# Minibinder variants against archaeal 50S ribosomal protein L6

The target was 50S ribosomal protein L6 from Archaea.

Target sequence: MKIEINEKIEFPEGFEFGINNSEIYVKGNSKETKKTFNLRGINVEKSGNSLTLSVKNGTKRHRKIIKTIAAHLKNIIQGLKEEFVYKLEIAYVHFPVTLEINKEKREFYIKNFLGEKRPRIAKIIPGAEVIIERNIITIKSHDKEIAGQMAANLEKATKIKNRDRRKFQDGIFITEKPGRKI

Starting binder sequence: MSRRNRRLRELGYRILRRLMRRGFRENRHMLERGEISPEEYERRLQGIINFIEALFDVVDEIYTQ

Modelled complex:
């Protein structure tokens, strides 16, 4: 069964937004986010303070894609209002860990993890700001997907693969996610 | 070691890690609210780690003998 599908995304007053081919940009609070979407078979129109995603003869697949795009745009809007923040913390028992950032290489170094001689390395994703304060790691981004992936990269970097990981406490762990209330 | 004991051991580890992470988060919030100093925060975190490690050893003693 094919139906007409319309999804309207409203932008806050003072935000700039637009579309160029398959790239949608959003600018607000002196910051800008651009993202490329799969818009095959989807009409995108700008009207006033909104974008409308539409398909005249839409399938269940079109509805799913449109809802995904709309969710991404709403997250972009929210991130431009207020950055998405993850908090992570390093735990170690016997081997003090040193955390360092190489800004030129965009690499996060985890030295002396479980006494390992080679540092563990996580790539810093463009668009993610990473701040180290003692054993606390703060990740900020206007894009929730970028912030989440950066947090996952750090957690994965200290995953214990060649030991009984169930017994060891050492690692970098996410201790707070965006939108989480205490 | 029985299959049941292995499952209980793994469950115990999972619970203890979850408690550790919760303790970390709660103490970080206290630090951010100014209720404890950075030095006290660090001492509390190390205390949590040491305490949870001792509990890991208890779980091992119960379920791996």
């Amino acid at each position: 069964m094919k139906i007409e599908i319309n999804e309207k995304i409203e932008f806050p007053e003072g935000f700039e937004f637009g579309i160029n081919n398959s790239e949608i940009y959003v600018k607000g609070n002196s910051k800008e986010t651009k993202k490329t979407f799969n818009l095959r078979g989807i009409n995108v129109e700008k009207s006033g303070n909104s974008l409308t995603l539409s398909v005249k003869n839409g399938t269940k697949r079109h509805r799913k894609i449109i809802k995904t795009i709309a969710a991404h745009l709403k997250n972009i809007i929210q991130g431009l209002k207020e950055e998405f923040v993850y908090k992570l913390e390093i735990a170690y028992v016997h081997f003090p860990v040193t955390l360092e950032i190489n800004k030129e290489k965009r690499e996060f170094y985890i030295k002396n993890f479980l006494g390992e001689k080679r540092p563990r390395i996580a790539k810093i994703i463009p668009g993610a700001e990473v701040i180290i304060e003692r054993n606390i790691i703060t990740i900020k981004s206007h894009d929730k997907e970028i912030a989440g992936q950066m947090a996952a990269n750090l957690e994965k970097a200290t995953k214990i693969k060649n030991r009984d990981r169930r017994k060891f406490q050492d690692g970098i762990f996410i201790t707070e996610k965006p939108g989480r209330k205490i | 070691m029985s299959r049941r004991n292995r499952r209980l051991r793994e469950l115990g580890y999972r619970i203890l890690r979850r408690l550790m992470r919760r303790g970390f988060r709660e103490n970080r919030h206290m630090l951010e609210r100014g209720e404890i100093s950075p030095e006290e925060y660090e001492r509390r975190l190390q205390g949590i780690i040491n305490f949870i490690e001792a509990l890991f050893d208890v779980v091992d003693e119960i379920y791996t003998q």

All structures and binding effects described here were predicted by computation, and none was measured in a laboratory.

## Charged side chains and their neighbours on the binder's helices

The first variant, bearing E to L at position 32 and L to P at position 45, was predicted to underperform the starting design, which served as the reference. Binder E32 had formed a salt bridge with target K87, while L45 had only grazed target E89 and N135. The variant could not be placed reliably on the target. Either the lost charge pair or a proline disturbing helix 2 could have been responsible.

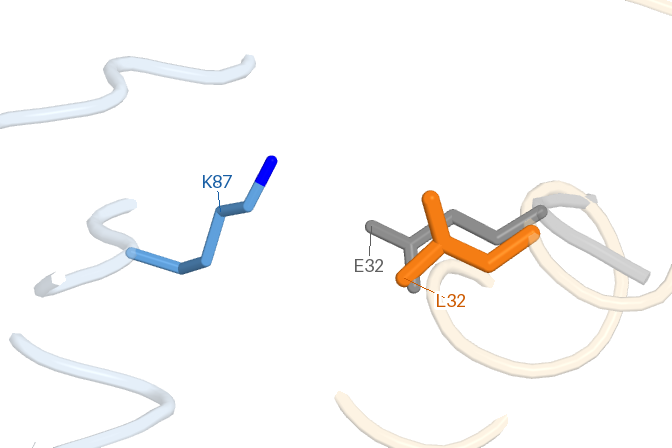
E to L at position 32, overlaid on the reference pose near target K87, with the old side chain gray, the new one orange and target residues blue. Here and below, any dashes link polar atoms that lie close in one sampled model; the text follows the consensus of the predictions, so the two can differ.

Predicted affinity fell after R to A at position 17 and R to Y at position 25. In helix 1, R17 had made marginal contact with target F168, and R25 had rested against target T175 and I182. No dependable binding geometry emerged, and the effects of the two changes could not be separated.

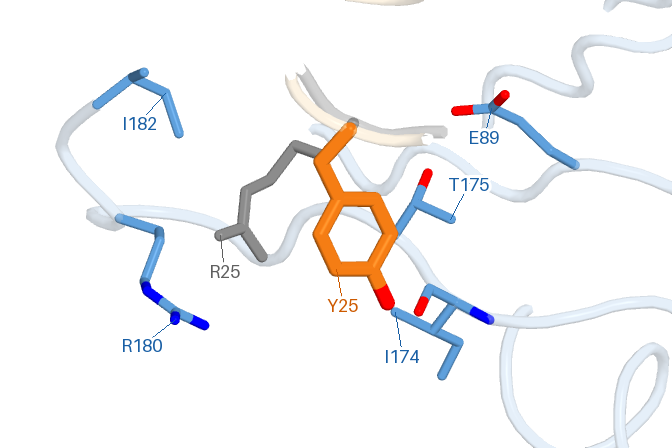
R to Y at position 25, overlaid on the reference pose near target T175, R180 and I182.

For R to L at position 25 alone, the computed consequence was a loss in complex formation. The model gave no clear placement for this variant. Leucine kept hydrocarbon bulk, so the site beside target T175 and I182 may have needed arginine's reach or charged tip as well.

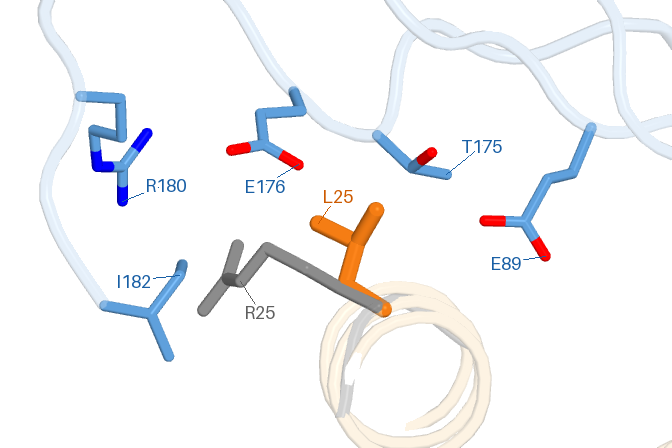
R to L at position 25, overlaid on the reference pose near target T175, E176 and I182.

The binder carrying E to P at position 10 and D to K at position 60 was predicted to perform like the reference. Neither original residue had touched the target consistently, which may explain why a proline and a charge reversal mattered little. The variant's placement was uncertain, however, and neither change was kept.

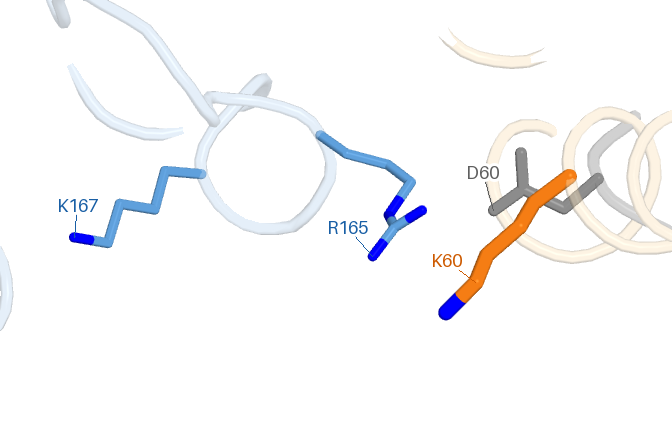
D to K at position 60, with target R165 and K167.

Modelled affinity was reduced after R to V at position 25, and the binding mode was unresolved. Valine is short and a poor helix former, and probably could not reproduce arginine's packing against target T175 and I182. As with leucine, a nonpolar side chain seemed insufficient here.

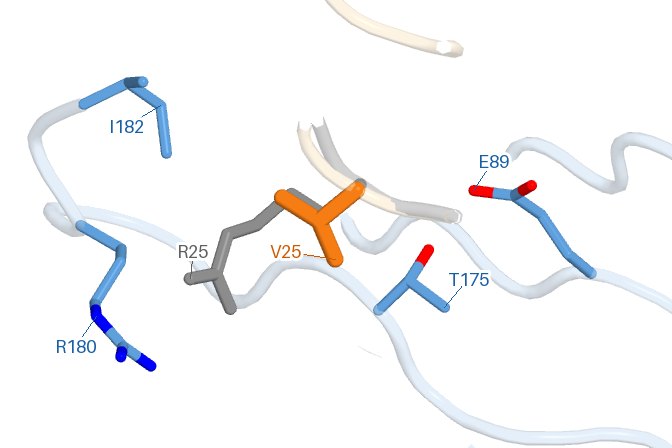
R to V at position 25, overlaid on the reference pose near target T175, R180 and I182.

## The surface around target E89, A91 and F173

Combining Y to F at position 41 with I to T at position 49 brought a predicted loss in binding. Binder Y41 had hydrogen-bonded to target E89 and leaned on I136, while binder I49 had covered target A91 and V93. Phenylalanine lacks the hydroxyl, and threonine offers less nonpolar surface. Either could have mattered, and there was no trustworthy model of the complex to inspect.

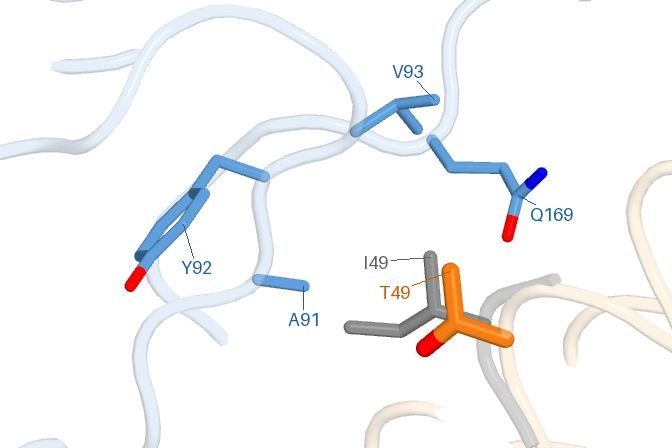
I to T at position 49, overlaid on the reference pose near target A91, Y92 and V93.

The variant with M to Q at position 20 and D to Q at position 60 fell short of the reference in the prediction. Binder M20 had lain against target Q169 and F173, whereas D60 had no regular partner. Putting a polar amide beside an aromatic ring was a plausible cause, although the change was not isolated and the new contacts were uncertain.

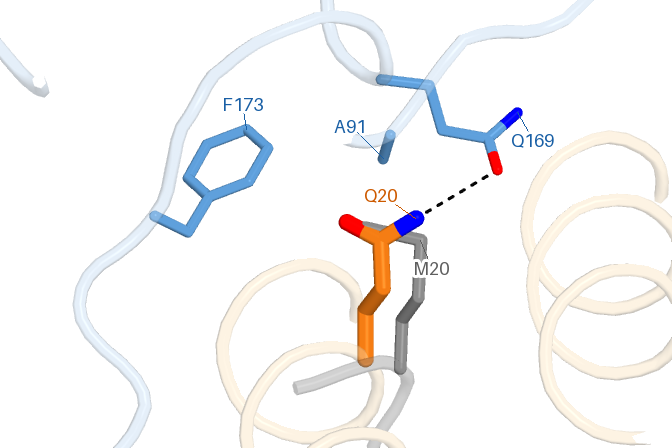
M to Q at position 20, with target A91, Q169 and F173.

Expected affinity dropped after E to Q at position 10 and M to Y at position 20. Only M20 had held steady contacts, and the variant found no convincing pose. Together with the glutamine result, this suggested that the space beside target Q169 and F173 suited a flexible, nonpolar side chain, though both variants carried a second change.

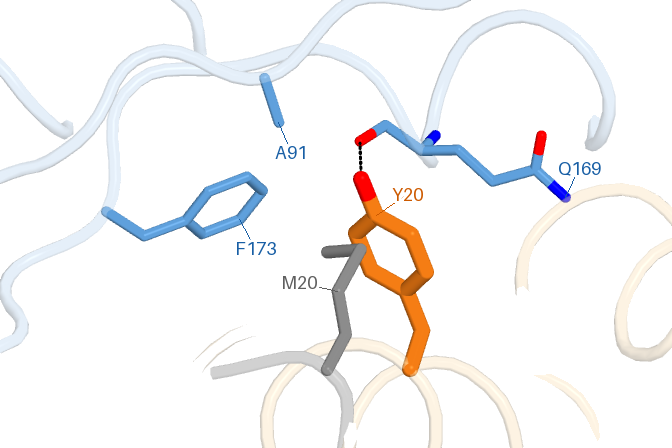
M to Y at position 20, with target A91, Q169 and F173.

The computed effect of E to M at position 10 with R to H at position 28 was poorer complex formation. Unlike E10, binder R28 had been heavily engaged: it formed salt bridges with target E89 and E176, hydrogen-bonded to T175, including its backbone, and lay against K87, E89 and I136. A shorter, mostly neutral histidine probably could not span that network, although its own contacts could not be established.

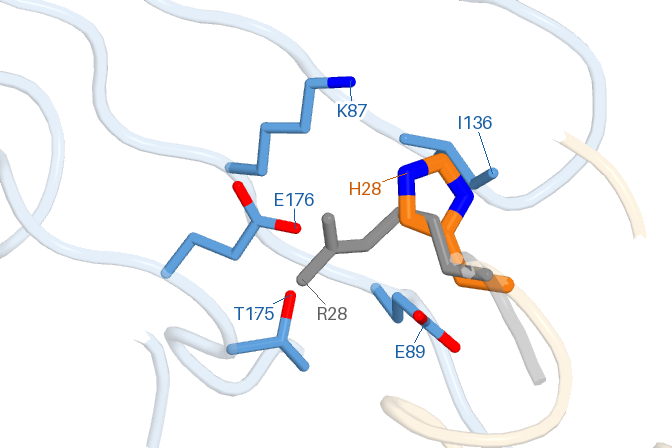
R to H at position 28, with target K87, E89, I136, T175 and E176.

The binder bearing Y to I at position 41 was predicted to underperform the reference, which was still the starting design. The change removed both the hydroxyl that bonded to target E89 and the ring that met target I136. With no reliable pose, it was unclear which mattered more.

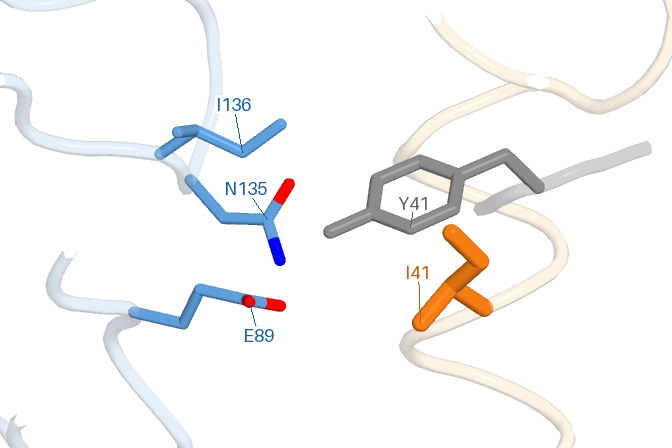
Y to I at position 41, overlaid on the reference pose near target E89, N135 and I136.

## Early helix 1 and the target loop around F168

Predicted affinity improved after R to Y at position 17. Where arginine had only brushed target F168, tyrosine hydrogen-bonded to that residue's backbone and packed against target F173. A rigid ring with a polar tip apparently suited a site offering both aromatic surface and an accessible backbone. This variant became the reference.

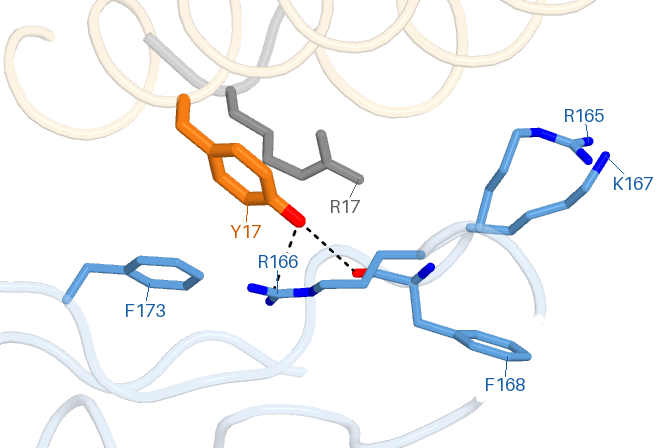
R to Y at position 17, with target R165, R166, K167, F168 and F173.

Changing R to Q at position 9 made essentially no difference to modelled complex formation. Neither side chain kept contact with the target. Elsewhere, binder Y17 and F56 gained packing against target F168, but without evident benefit, and the change was not carried forward.

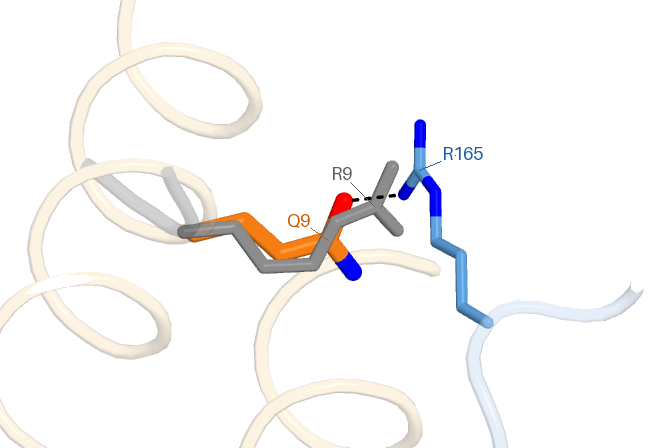
R to Q at position 9, with target R165.

## The target's strands and adjoining loops

The variant with R to L at position 25 and Y to F at position 41 was predicted to perform far below the reference. In that reference, binder R25 lay along target T175, E176, K181 and I182 and hydrogen-bonded to the I182 backbone. Binder Y41 bonded to target E89 and packed against N135 and I136. Both replacements removed hydrogen-bonding groups, which may explain the large drop, though the variant could not be positioned with confidence.

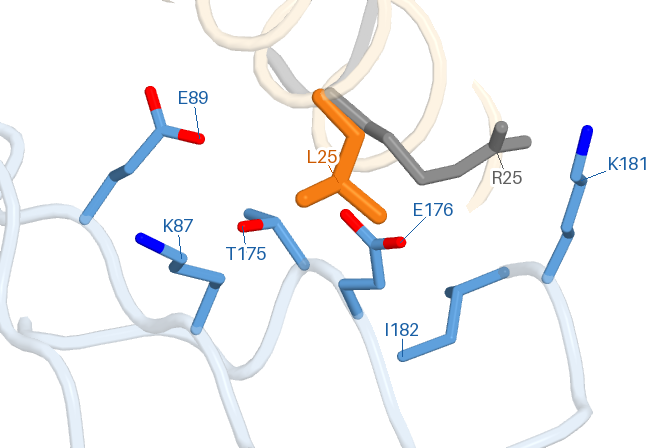
R to L at position 25, overlaid on the reference pose near target T175, E176, K181 and I182.

Computed affinity fell sharply after Y to F at position 41 and F to V at position 56. The hydroxyl directed at target E89 was again absent, as was the binder ring that had rested on target Q169, and no clear pose resulted. Every variant lacking Y41 had fared worse, which pointed toward its hydroxyl, but phenylalanine was never tested there alone.

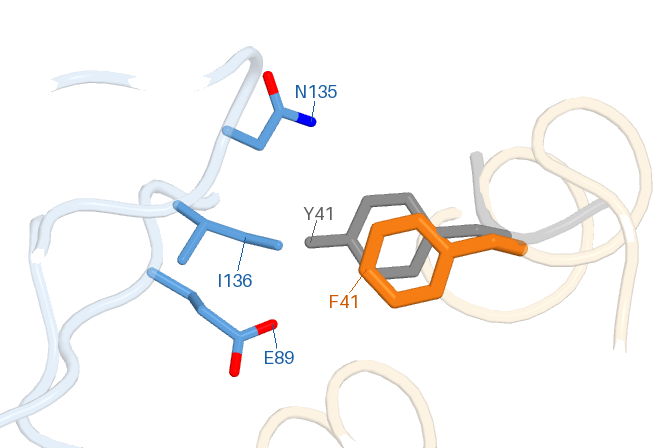
Y to F at position 41, overlaid on the reference pose near target E89, N135 and I136.

Pairing F to L at position 24 with E to A at position 53 produced a large predicted gain in complex formation. Binder L24 kept the packing against target E89 and T175 but gave up A91, and A53 touched target Q169 as E53 had. Elsewhere, binder Y13 and Y17 gained contact with target F168, and binder R21 hydrogen-bonded to the backbone of target I174. Smaller side chains may have let the helices settle better, although neither change could be credited separately. Both entered the reference.

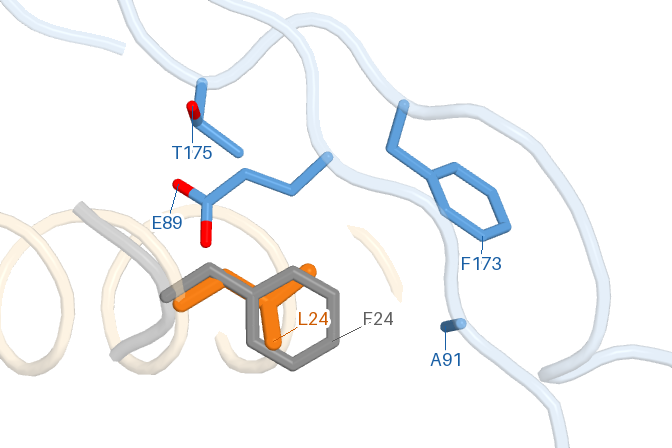
F to L at position 24, with target E89, A91, F173 and T175.

The binder bearing L to H at position 45 was predicted to outperform that reference by a wide margin. Histidine retained leucine's contact with target N135 and added a hydrogen bond to the backbone of target I90, plausibly satisfying a polar group that leucine could not. Other contacts shifted too: binder Y13 moved from target F168 to R166, Y17 switched its hydrogen bond from the backbone of target F168 to that of Q169, and M20 traded target Q169 for A91. The change was kept.

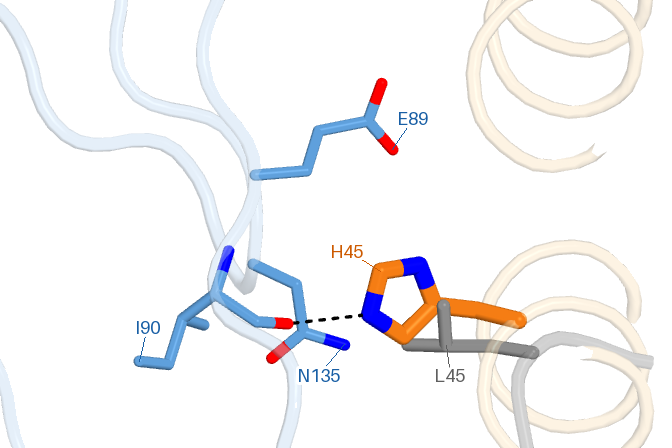
L to H at position 45, with target E89, I90 and N135.

## The whole interface

The best design carried R to Y at position 17, F to L at position 24, L to H at position 45 and E to A at position 53. Its predicted binding was far better than that of the starting design, and its interface was modelled with confidence.

Final binder sequence: MSRRNRRLRELGYRILYRLMRRGLRENRHMLERGEISPEEYERRHQGIINFIAALFDVVDEIYTQ

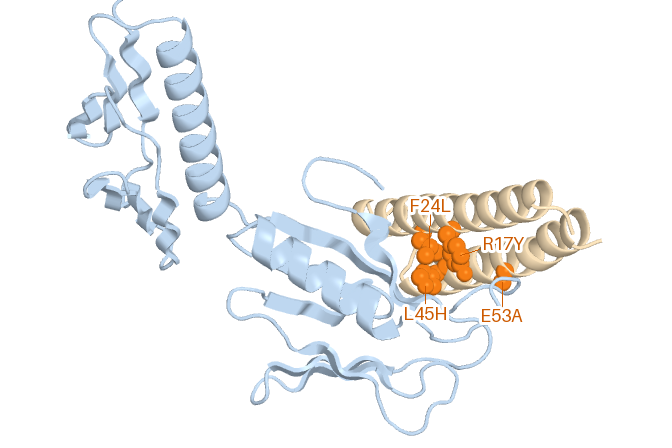
The final complex, with the target pale blue, the binder pale orange and side chains that differ from the start as orange spheres.

Against the target's strands, the predictions favored side chains that combined packing with polar bonds. Binder R28 bridged target E89 and E176, Y41 offered its hydroxyl to target E89, and H45 reached the backbone of target I90. A long R25 lay over target T175 and E176, while acidic E32 and E42 paired with target K87 and R134, respectively.

Around target F168 and F173, the predictions favored aromatic and nonpolar residues: Y17, which also bonded to the loop backbone, supported by M20, I49 and F56. The smaller L24 and A53 were favored as a pair.

The predictions argued against leucine or valine at position 25 and against replacing Y41. With less certainty, because these changes came in pairs, they also disfavored shortening R28, putting a polar or bulky residue at position 20, shrinking I49 or F56, removing the charge of E32 and placing proline at position 45.